Designing a nanobody against an archaeal reductase

The target is 2,5-diamino-6-ribosylamino-4(3H)-pyrimidinone 5'-phosphate reductase from Euryarchaeota.

Target sequence: MLPDVILHTAMSVDGRITNFPADLGLYYGLAAQWNPDAILFGSETVLAAVRENPALEVPPEHEELFTPPPGTKEDPRPLLVIADSRGRVRCWDAIRKWPYMRDVLACCSAATPADYLGYLKERRIGTIVAGDDRIDMRAALEALNRQYGVKVLRVDSGGTLNSVLLHAGVVTEVSVLIHPVIAGGKADPTMSDPLKAGIMDLQVPLLLQSAEVVGDGIVWARYRVQGRKEA

Starting nanobody, numbered sequentially along the chain: QVQLVESGGGSVQAGGSLRLSCAASGVSSRLLAMGWFRQAPGKQREFVAAIYVVGSNTYYADSVKGRFTITRDNAKNTMYLQMDSLKPEDTAVYYCNAFVIRRPLVPDNYWGQGTQVTVSS

In silico complex, binder last:
């Protein structure tokens, strides 16, 4: 069975997801209302954070930092899930210390390098392997539901992963925080970038659920995805 | 700079109540959530409860659900943990946490010094 999948995005009036000062407090505070069981990141989002703070990849000096806390099903906090078919994310020790996530989990494909899978196993990081040269996101989401009880998943990613999820027909809701700014003038990313995902043409009809002003000039619009196929 | 000061710890007999407070100063508009964690001697720090600033969503570990209540006074930037029906297994040092997010995956965590809670049988 597929979880509910929510794409939640801060954008400018002209549809950019970078090159403007997003209200992150409002963004994450509103995102908590879905009560997600998991939060899914694309690898590019994580790598961008590492480029801004390379200390995230500094390995721990002590063996105890490789021993994760015991998992418990009594813990209501969400799982932190990263999609990384190429095996590029190396900051797992830092991420697992986030106090508001109960555990971390990787989604990979059959093409993910064996050395990377070994690195994850050494750190006792749970891994879902789905698909061949790219992650089969439908299969990965079904495995998250079946193996980890994920019923509600929120996506915190850029346009490539969003396009893959939209193209696969697995998205339930699209939520946008439209900020009162025009951010054009660079080749900046948008919330959906199908060509970077190898998708020639992507058109997904939406049904408006709500629209309201939140904060100073920010519009929060929520849409249901029409024709999402139930598992 | 964010600073957290816990208070309200102490000793109580089983079945009793305590109210913990965590006063936050230097808080920015990027404060996402506040929470309580606890650590018993020889054990790992465990999650107790959290409250989100926007929307006031609350979360509780199953071991305290129905007995503990987390609240926040937005005007005072103070978080409270009402602990009722206390059990000896609730004995621990309780830590306040503030979670500030400036960018995805670049969070700042601020921890208090901790306050001792002791529940005798």
């Amino acid at each position: 069975m597929l979880p509910d999948v929510i794409l939640h995005t801060a954008m400018s009036v002209d549809g950019r997801i970078t090159n403007f000062p997003a209200d992150l407090g409002l963004y994450y505070g509103l995102a908590a209302q879905w009560n997600p069981d998991a939060i899914l990141f694309g690898s590019e989002t994580v790598l961008a954070a590492v480029r801004e703070n390379p200390a995230l990849e500094v390995p721990p000096e002590h063996e105890e930092l490789f021993t994760p806390p015991p998992g418990t099903k009594e813990d209501p906090r969400p799982l932190l899930v990263i999609a990384d078919s190429r095996g590029r994310v190396r900051c797992w020790d830092a991420i697992r210390k986030w106090p508001y996530m109960r555990d971390v989990l990787a989604c990979c494909s059959a093409a993910t390098p064996a050395d990377y899978l070994g690195y994850l196993k050494e750190r006792r990081i749970g891994t879902i392997v789905a698909g061949d040269d790219r992650i089969d996101m439908r299969a990965a989401l079904e495995a998250l539901n079946r193996q980890y009880g994920v019923k509600v998943l929120r996506v915190d990613s850029g346009g490539t992963l969003n396009s893959v999820l939209l193209h696969a027909g697995v998205v339930t809701e699209v939520s946008v925080l439209i900020h009162p700014v025009i951010a054009g003038g660079k080749a900046d990313p948008t919330m959906s970038d199908p060509l970077k995902a190898g998708i020639m043409d992507l058109q997904v009809p939406l049904l408006l659920q709500s629209a309201e002003v939140v904060g100073d000039g920010i519009v929060w619009a929520r849409y249901r995805v029409q024709g999402r196929k139930e598992a | 700079q964010v600073q957290l000061v816990e208070s309200g710890g102490g000793s109580v007999q089983a079945g009793g109540s305590l109210r913990l407070s965590c006063a936050a100063s230097g808080v920015s508009s990027r404060l996402l959530a506040m929470g309580w964690f606890r650590q018993a001697p020889g054990k790992q720090r465990e999650f107790v409860a959290a409250i989100y600033v926007v929307g006031s969503n609350t979360y509780y570990a199953d071991s305290v659900k129905g007995r503990f209540t987390i609240t926040r006074d937005n005007a005072k930037n103070t978080m409270y943990l009402q602990m009722d029906s206390l059990k000896p297994e609730d004995t621990a040092v309780y830590y306040c946490n503030a979670f500030v997010i400036r960018r995805p995956l670049v969070p700042d965590n601020y921890w208090g010094q901790g306050t001792q809670v002791t529940v005798s049988s």

All structures and binding outcomes here are computed predictions, with no affinity measurements behind them.

Variant 1. The starting nanobody is the first reference, the design a variant must beat. The mutation is Val106→Ile in CDR3, where valine rests against the target's Ala49. Per the model, it probably leaves recognition of the target intact, and the reference stands. Isoleucine keeps Ala49 and also reaches the target's Glu52, while the binder's Phe99 picks up the target's Pro99. Extra contact need not bring a predicted gain.

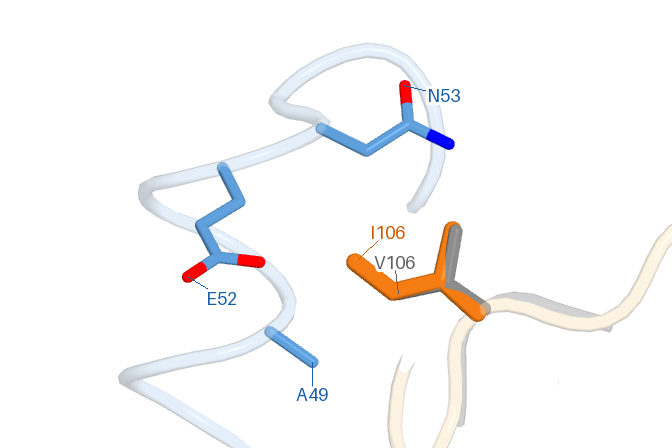
Val106→Ile near the target's Ala49, Glu52 and Asn53, with the old side chain gray, the new one orange and target residues blue. Each close-up shows one of several predicted models, with close polar atoms joined by dashes; the description keeps to bonds found in a majority of the models.

Variant 2. Arg103→Ser replaces a CDR3 arginine that lies against the target's Glu52 and forms a salt bridge with it. Scored against the target, the variant shows no change in predicted affinity, so arginine stays. Serine donates a hydrogen bond to the same glutamate. A neutral polar partner seems to serve about as well as a charged one, perhaps because water weakens surface salt bridges.

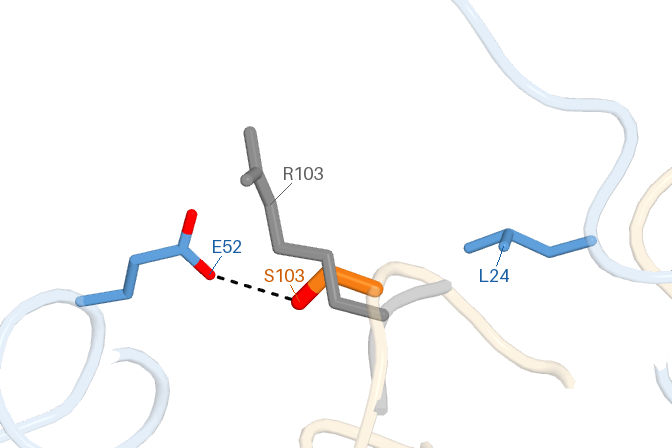
Arg103→Ser with the target's Leu24 and Glu52.

Variant 3. Ala33→Leu enlarges a CDR1 residue that touches the target's Tyr100. Carrying it, the nanobody is predicted to be a far stronger binder, and it becomes the reference. Leucine also meets Tyr100, and its larger nonpolar surface plausibly covers the ring better. Other contacts shift too: the binder's Phe47 gains Tyr100, its Tyr52 gains the target's Tyr28, and its Val54 moves from the target's Gly29 to Gly25. The binder's Asn97 loses a backbone hydrogen bond to Tyr100.

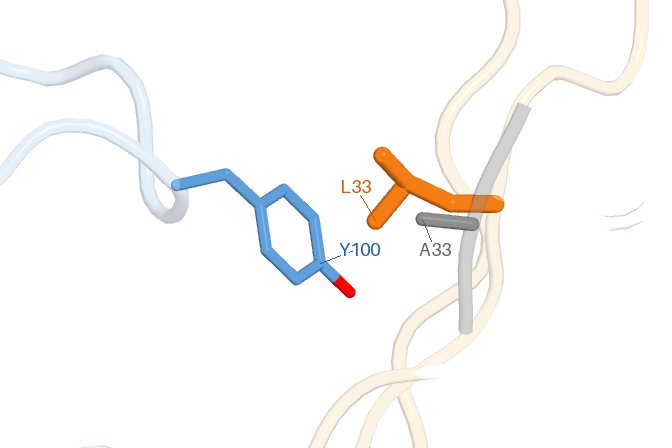
Ala33→Leu beside the target's Tyr100.

Variant 4. Ala50→Val enlarges a CDR2 residue that also touches the target's Tyr100. In the model, this renders the binder far less potent at binding than the reference, and alanine stays. Valine still meets the ring, but the binder's Phe47 loses Tyr100 and its Tyr52 loses the target's Tyr28, undoing two contacts that arrived with Leu33. There may be too little room here for a branched side chain.

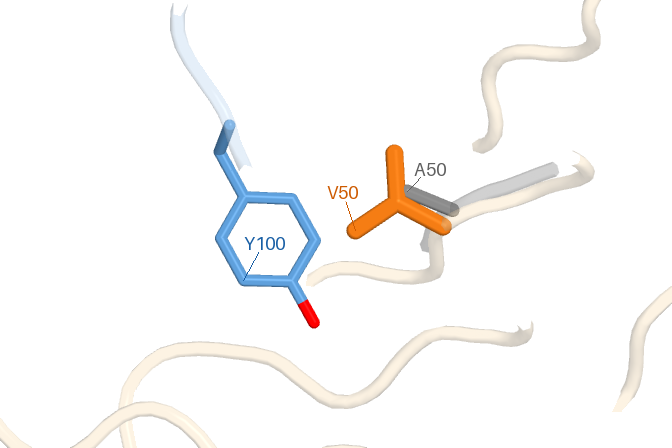
Ala50→Val beside the target's Tyr100.

Variant 5. Asn97→Glu changes a residue at the base of CDR3 that both contacts and hydrogen-bonds to the target's Tyr100. Per the model, it probably impairs recognition severely, and it is dropped. The binding arrangement is too uncertain to yield new contacts. A reasonable inference is that this spot suits a short, neutral amide: glutamate is longer, charged and unable to donate a hydrogen bond in that state.

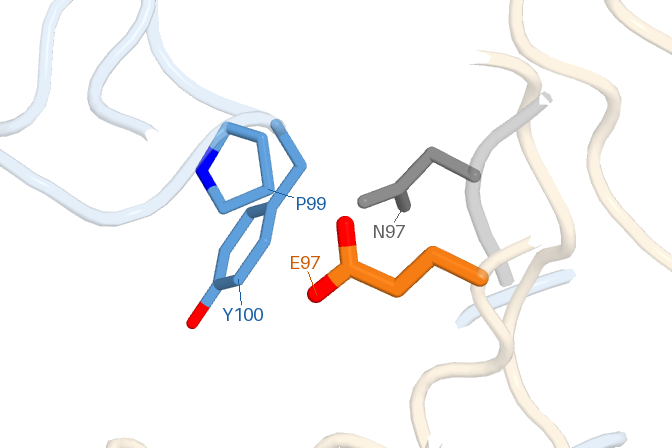
Asn97→Glu with the target's Pro99 and Tyr100.

Variant 6. Asn57→Ser shortens a CDR2 residue lying against the target's Ala32. The computed result is essentially no change in affinity, and the reference is retained. Serine only grazes the target's Gly29 and Ala32, which suggests that the asparagine contact contributes little.

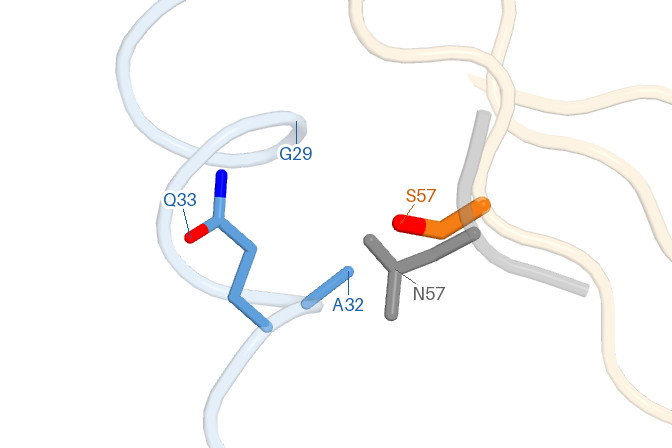
Asn57→Ser near the target's Gly29, Ala32 and Gln33.

Variant 7. Phe99→Glu puts an acid in place of a CDR3 ring that touches the target's Pro99 and Tyr100. With it, the nanobody is predicted to bind more strongly, and it becomes the reference. Glutamate keeps only Tyr100, and the binder's Arg103 no longer packs against the target's Glu52, though their salt bridge survives. The contacts do not explain the gain.

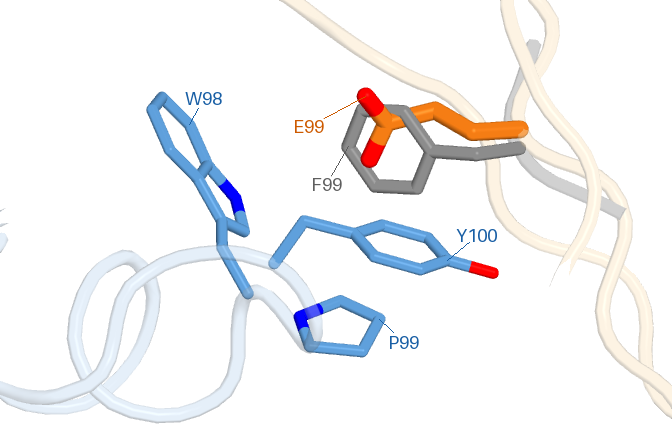
Phe99→Glu with the target's Trp98, Pro99 and Tyr100.

Variant 8. Tyr52→Phe removes the hydroxyl from a CDR2 residue that sits against the target's Ala32. The modelled binder is less potent at binding than the reference, so tyrosine stays. Phenylalanine keeps the Ala32 contact. The hydroxyl therefore appears to matter, although no hydrogen bond to the target accounts for it.

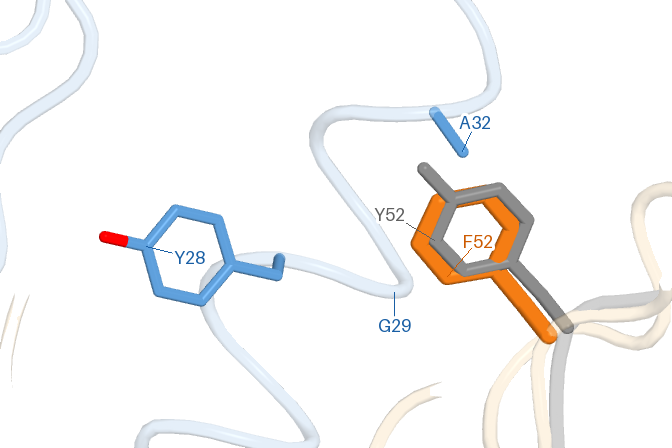
Tyr52→Phe near the target's Tyr28, Gly29 and Ala32.

Variant 9. Val106→Ile returns, now alongside Leu33 and Glu99, in a reference where valine touches the target's Ala49 and Asn53. Per the model, recognition is probably unaltered, and the mutation is not adopted. Isoleucine keeps Ala49 and trades Asn53 for the target's Glu52. Either branched aliphatic residue seems to suit this helical surface.

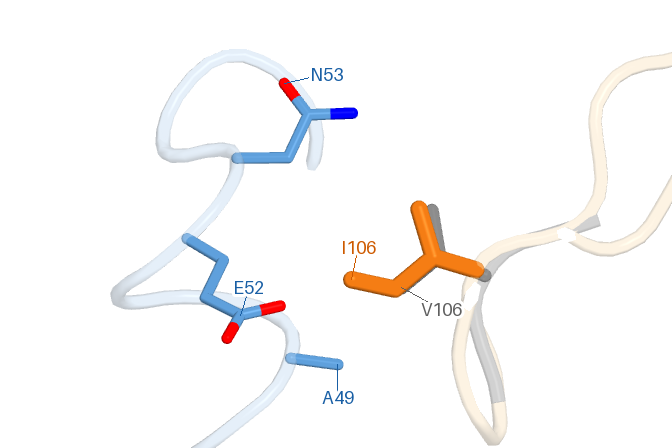
Val106→Ile with the target's Ala49, Glu52 and Asn53.

Variant 10. Leu33→Tyr + Ala50→Leu + Leu105→Tyr enlarges three side chains. The first two touch the target's Tyr100, while Leu105, in CDR3, rests on the target's Phe41 and Thr45 and makes a backbone hydrogen bond to its Tyr28. Scored against the target, the variant shows a large loss in predicted affinity and is discarded. The model cannot place it reliably. Crowding around Tyr100 would agree with the Ala50→Val result, but no single mutation can be blamed.

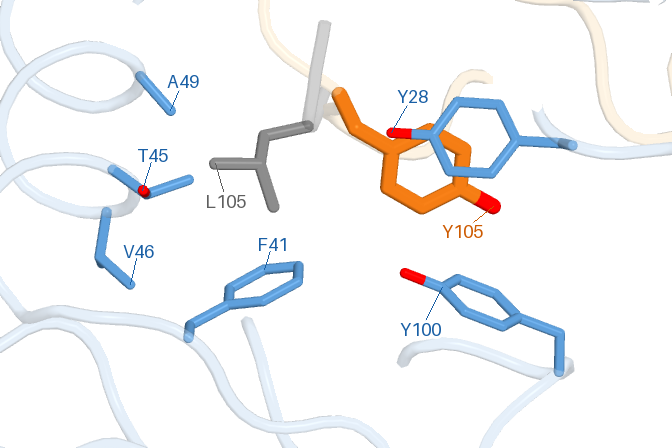
Leu105→Tyr with target residues including Tyr28, Phe41, Thr45 and Tyr100.

Variant 11. Glu99→Tyr + Leu105→Ile + Asn109→Ser alters three CDR3 residues. On the target, Glu99 touches Tyr100, Leu105 engages Tyr28, Phe41 and Thr45, and Asn109 touches Pro99. Carrying all three, the nanobody is predicted to be a far weaker binder, and the reference holds. Tyr99 keeps Tyr100, while Ser109 hardly reaches Pro99. Ile105 lies against the target's Phe41, Val46 and Trp98, giving up Thr45 and the hydrogen bond to Tyr28. Restoring a ring at position 99, reseating residue 105 or loosening residue 109 could each contribute.

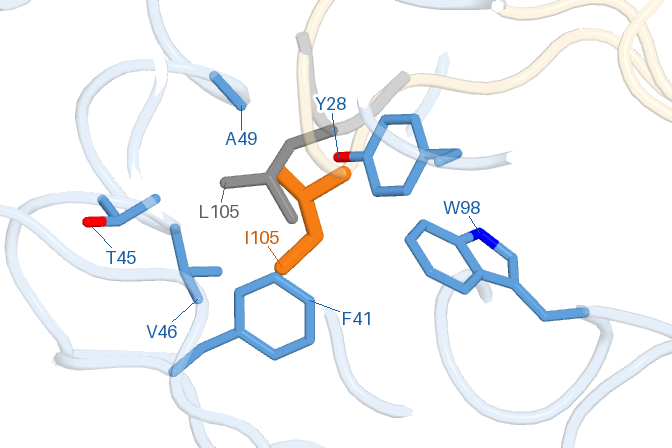
Leu105→Ile with target residues including Tyr28, Phe41, Thr45, Val46 and Trp98.

Variant 12. Ile101→Val trims a CDR3 residue that touches the target's Leu24 and Tyr28. The model leaves the binder about as potent at binding as the reference, so isoleucine remains. Valine reaches both partners, which suggests that isoleucine's extra carbon is dispensable.

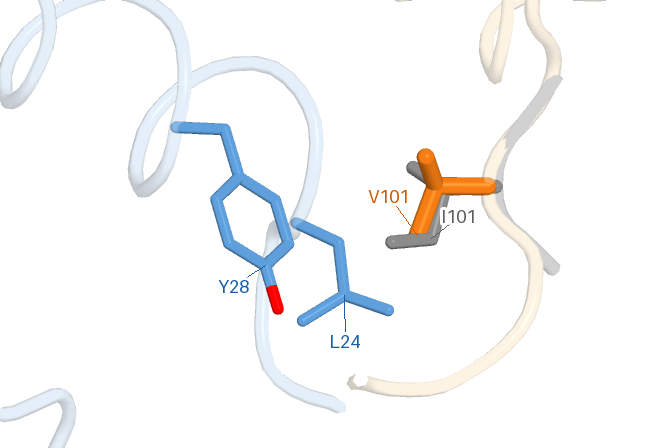
Ile101→Val beside the target's Leu24 and Tyr28.

Variant 13. Leu32→Val + Asn57→Val + Val106→Ile changes one residue in each CDR. On the target, Leu32 touches Tyr28, Asn57 touches Ala32, and Val106 touches Ala49 and Asn53. Per the model, the combination probably enhances recognition, and all three mutations enter the reference. Both new valines keep their partners, and Ile106 again trades Asn53 for Glu52. Valine at position 57 may match the methyl group of the target's Ala32 better than an amide does. Since Val106→Ile alone made no clear difference, the gain may come from the other two mutations or from the combination.

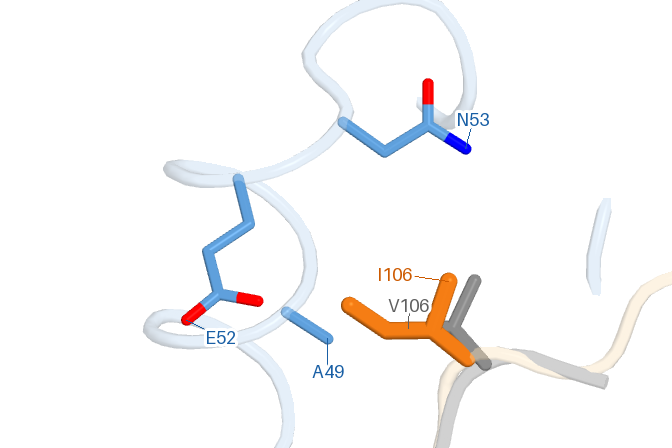
Val106→Ile among the target's Ala49, Glu52 and Asn53.

Variant 14. Val32→Met + Tyr52→His + Leu105→Tyr again spans all three CDRs. On the target, Val32 touches Tyr28, Tyr52 covers Tyr28, Gly29 and Ala32, and Leu105 rests on Phe41 and Thr45. The computed result is a loss in affinity, and the variant is set aside. Met32 keeps Tyr28, but His52 retains only Ala32. Tyr105 keeps both partners and adds the target's Asp156 and a backbone hydrogen bond to Tyr28. The reduced coverage at position 52 is a plausible cause, though this variant does not isolate it.

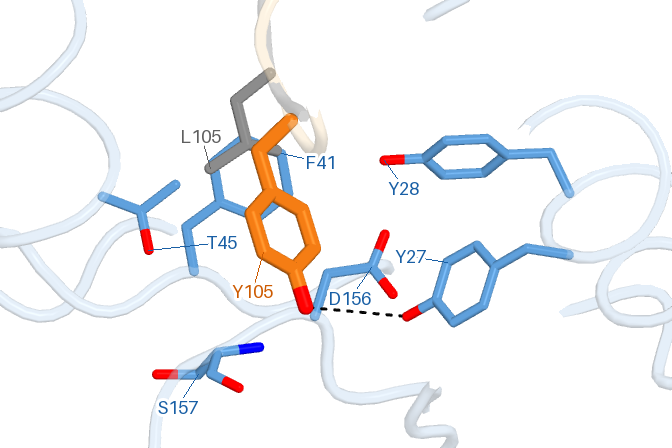
Leu105→Tyr with target residues including Tyr28, Phe41, Thr45 and Asp156.

Variant 15. Gly35→Asn + Glu99→Ser + Ile101→His changes CDR1 and CDR3. Gly35 makes a backbone hydrogen bond to the target's Tyr100, Glu99 touches that same tyrosine, and Ile101 touches the target's Tyr28. With these mutations, the nanobody is predicted to be a weaker binder, and the reference stays. Asn35 and Ser99 merely brush the target's Pro99, while His101 meets its Leu24 and Tyr28. A few contacts appear elsewhere, but the Gly35 hydrogen bond is gone, and the binder's Phe37, Phe47 and Ala50 all lose Tyr100. The pocket around that ring seems disrupted, possibly by the new side chain at position 35.

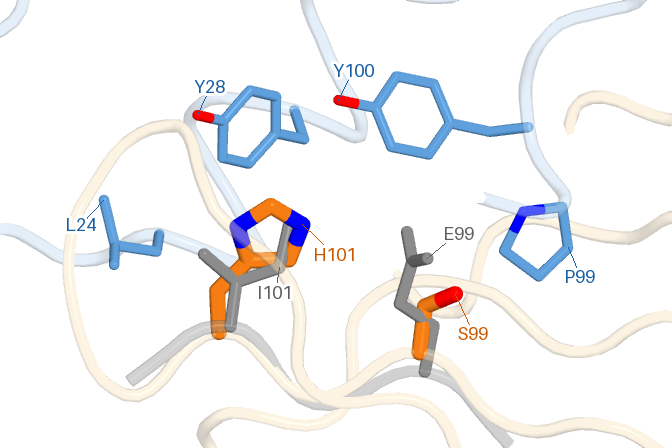
Ile101→His and Glu99→Ser with the target's Leu24, Tyr28, Pro99 and Tyr100.

The best design is variant 13, which carries Leu32→Val + Ala33→Leu + Asn57→Val + Phe99→Glu + Val106→Ile. It is predicted to bind far better than the starting nanobody, and its interface is modelled with confidence.

Final sequence: QVQLVESGGGSVQAGGSLRLSCAASGVSSRLVLMGWFRQAPGKQREFVAAIYVVGSVTYYADSVKGRFTITRDNAKNTMYLQMDSLKPEDTAVYYCNAEVIRRPLIPDNYWGQGTQVTVSS

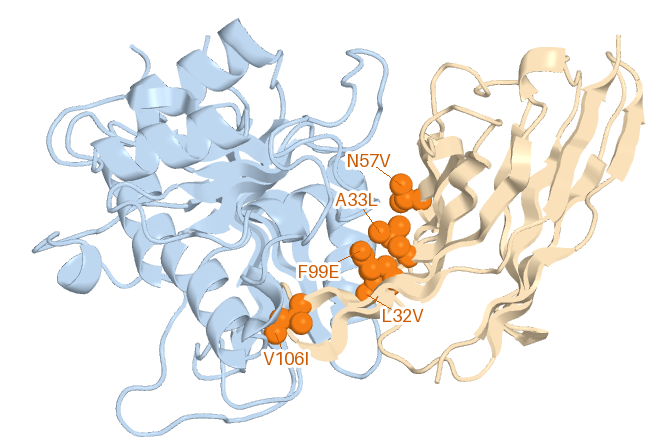
The final complex, with the target pale blue, the binder pale orange and the side chains that differ from the start as orange spheres.

The predictions favor, above all, a close fit around the target's Tyr100. The binder supplies leucine at position 33, a small alanine at 50, and hydrogen bonds from the Gly35 backbone and the neutral Asn97, with the framework rings Phe37 and Phe47 completing the pocket. Glutamate is preferred to phenylalanine at binder position 99, for reasons that remain unclear.

Along the target helix bearing Tyr28 and Ala32, the predictions favor tyrosine at binder position 52 and aliphatic residues at 32, 57 and 101. Leucine at 105 covers the target's Phe41 and Thr45, though its alternatives appear only in combinations. Near the target's Ala49 and Glu52 there is more freedom: valine or isoleucine serves at 106, and arginine or serine at 103. The changes to avoid, by these predictions, are added bulk at 50, an acid at 97, loss of the hydroxyl at 52 and, more tentatively, a side chain at 35.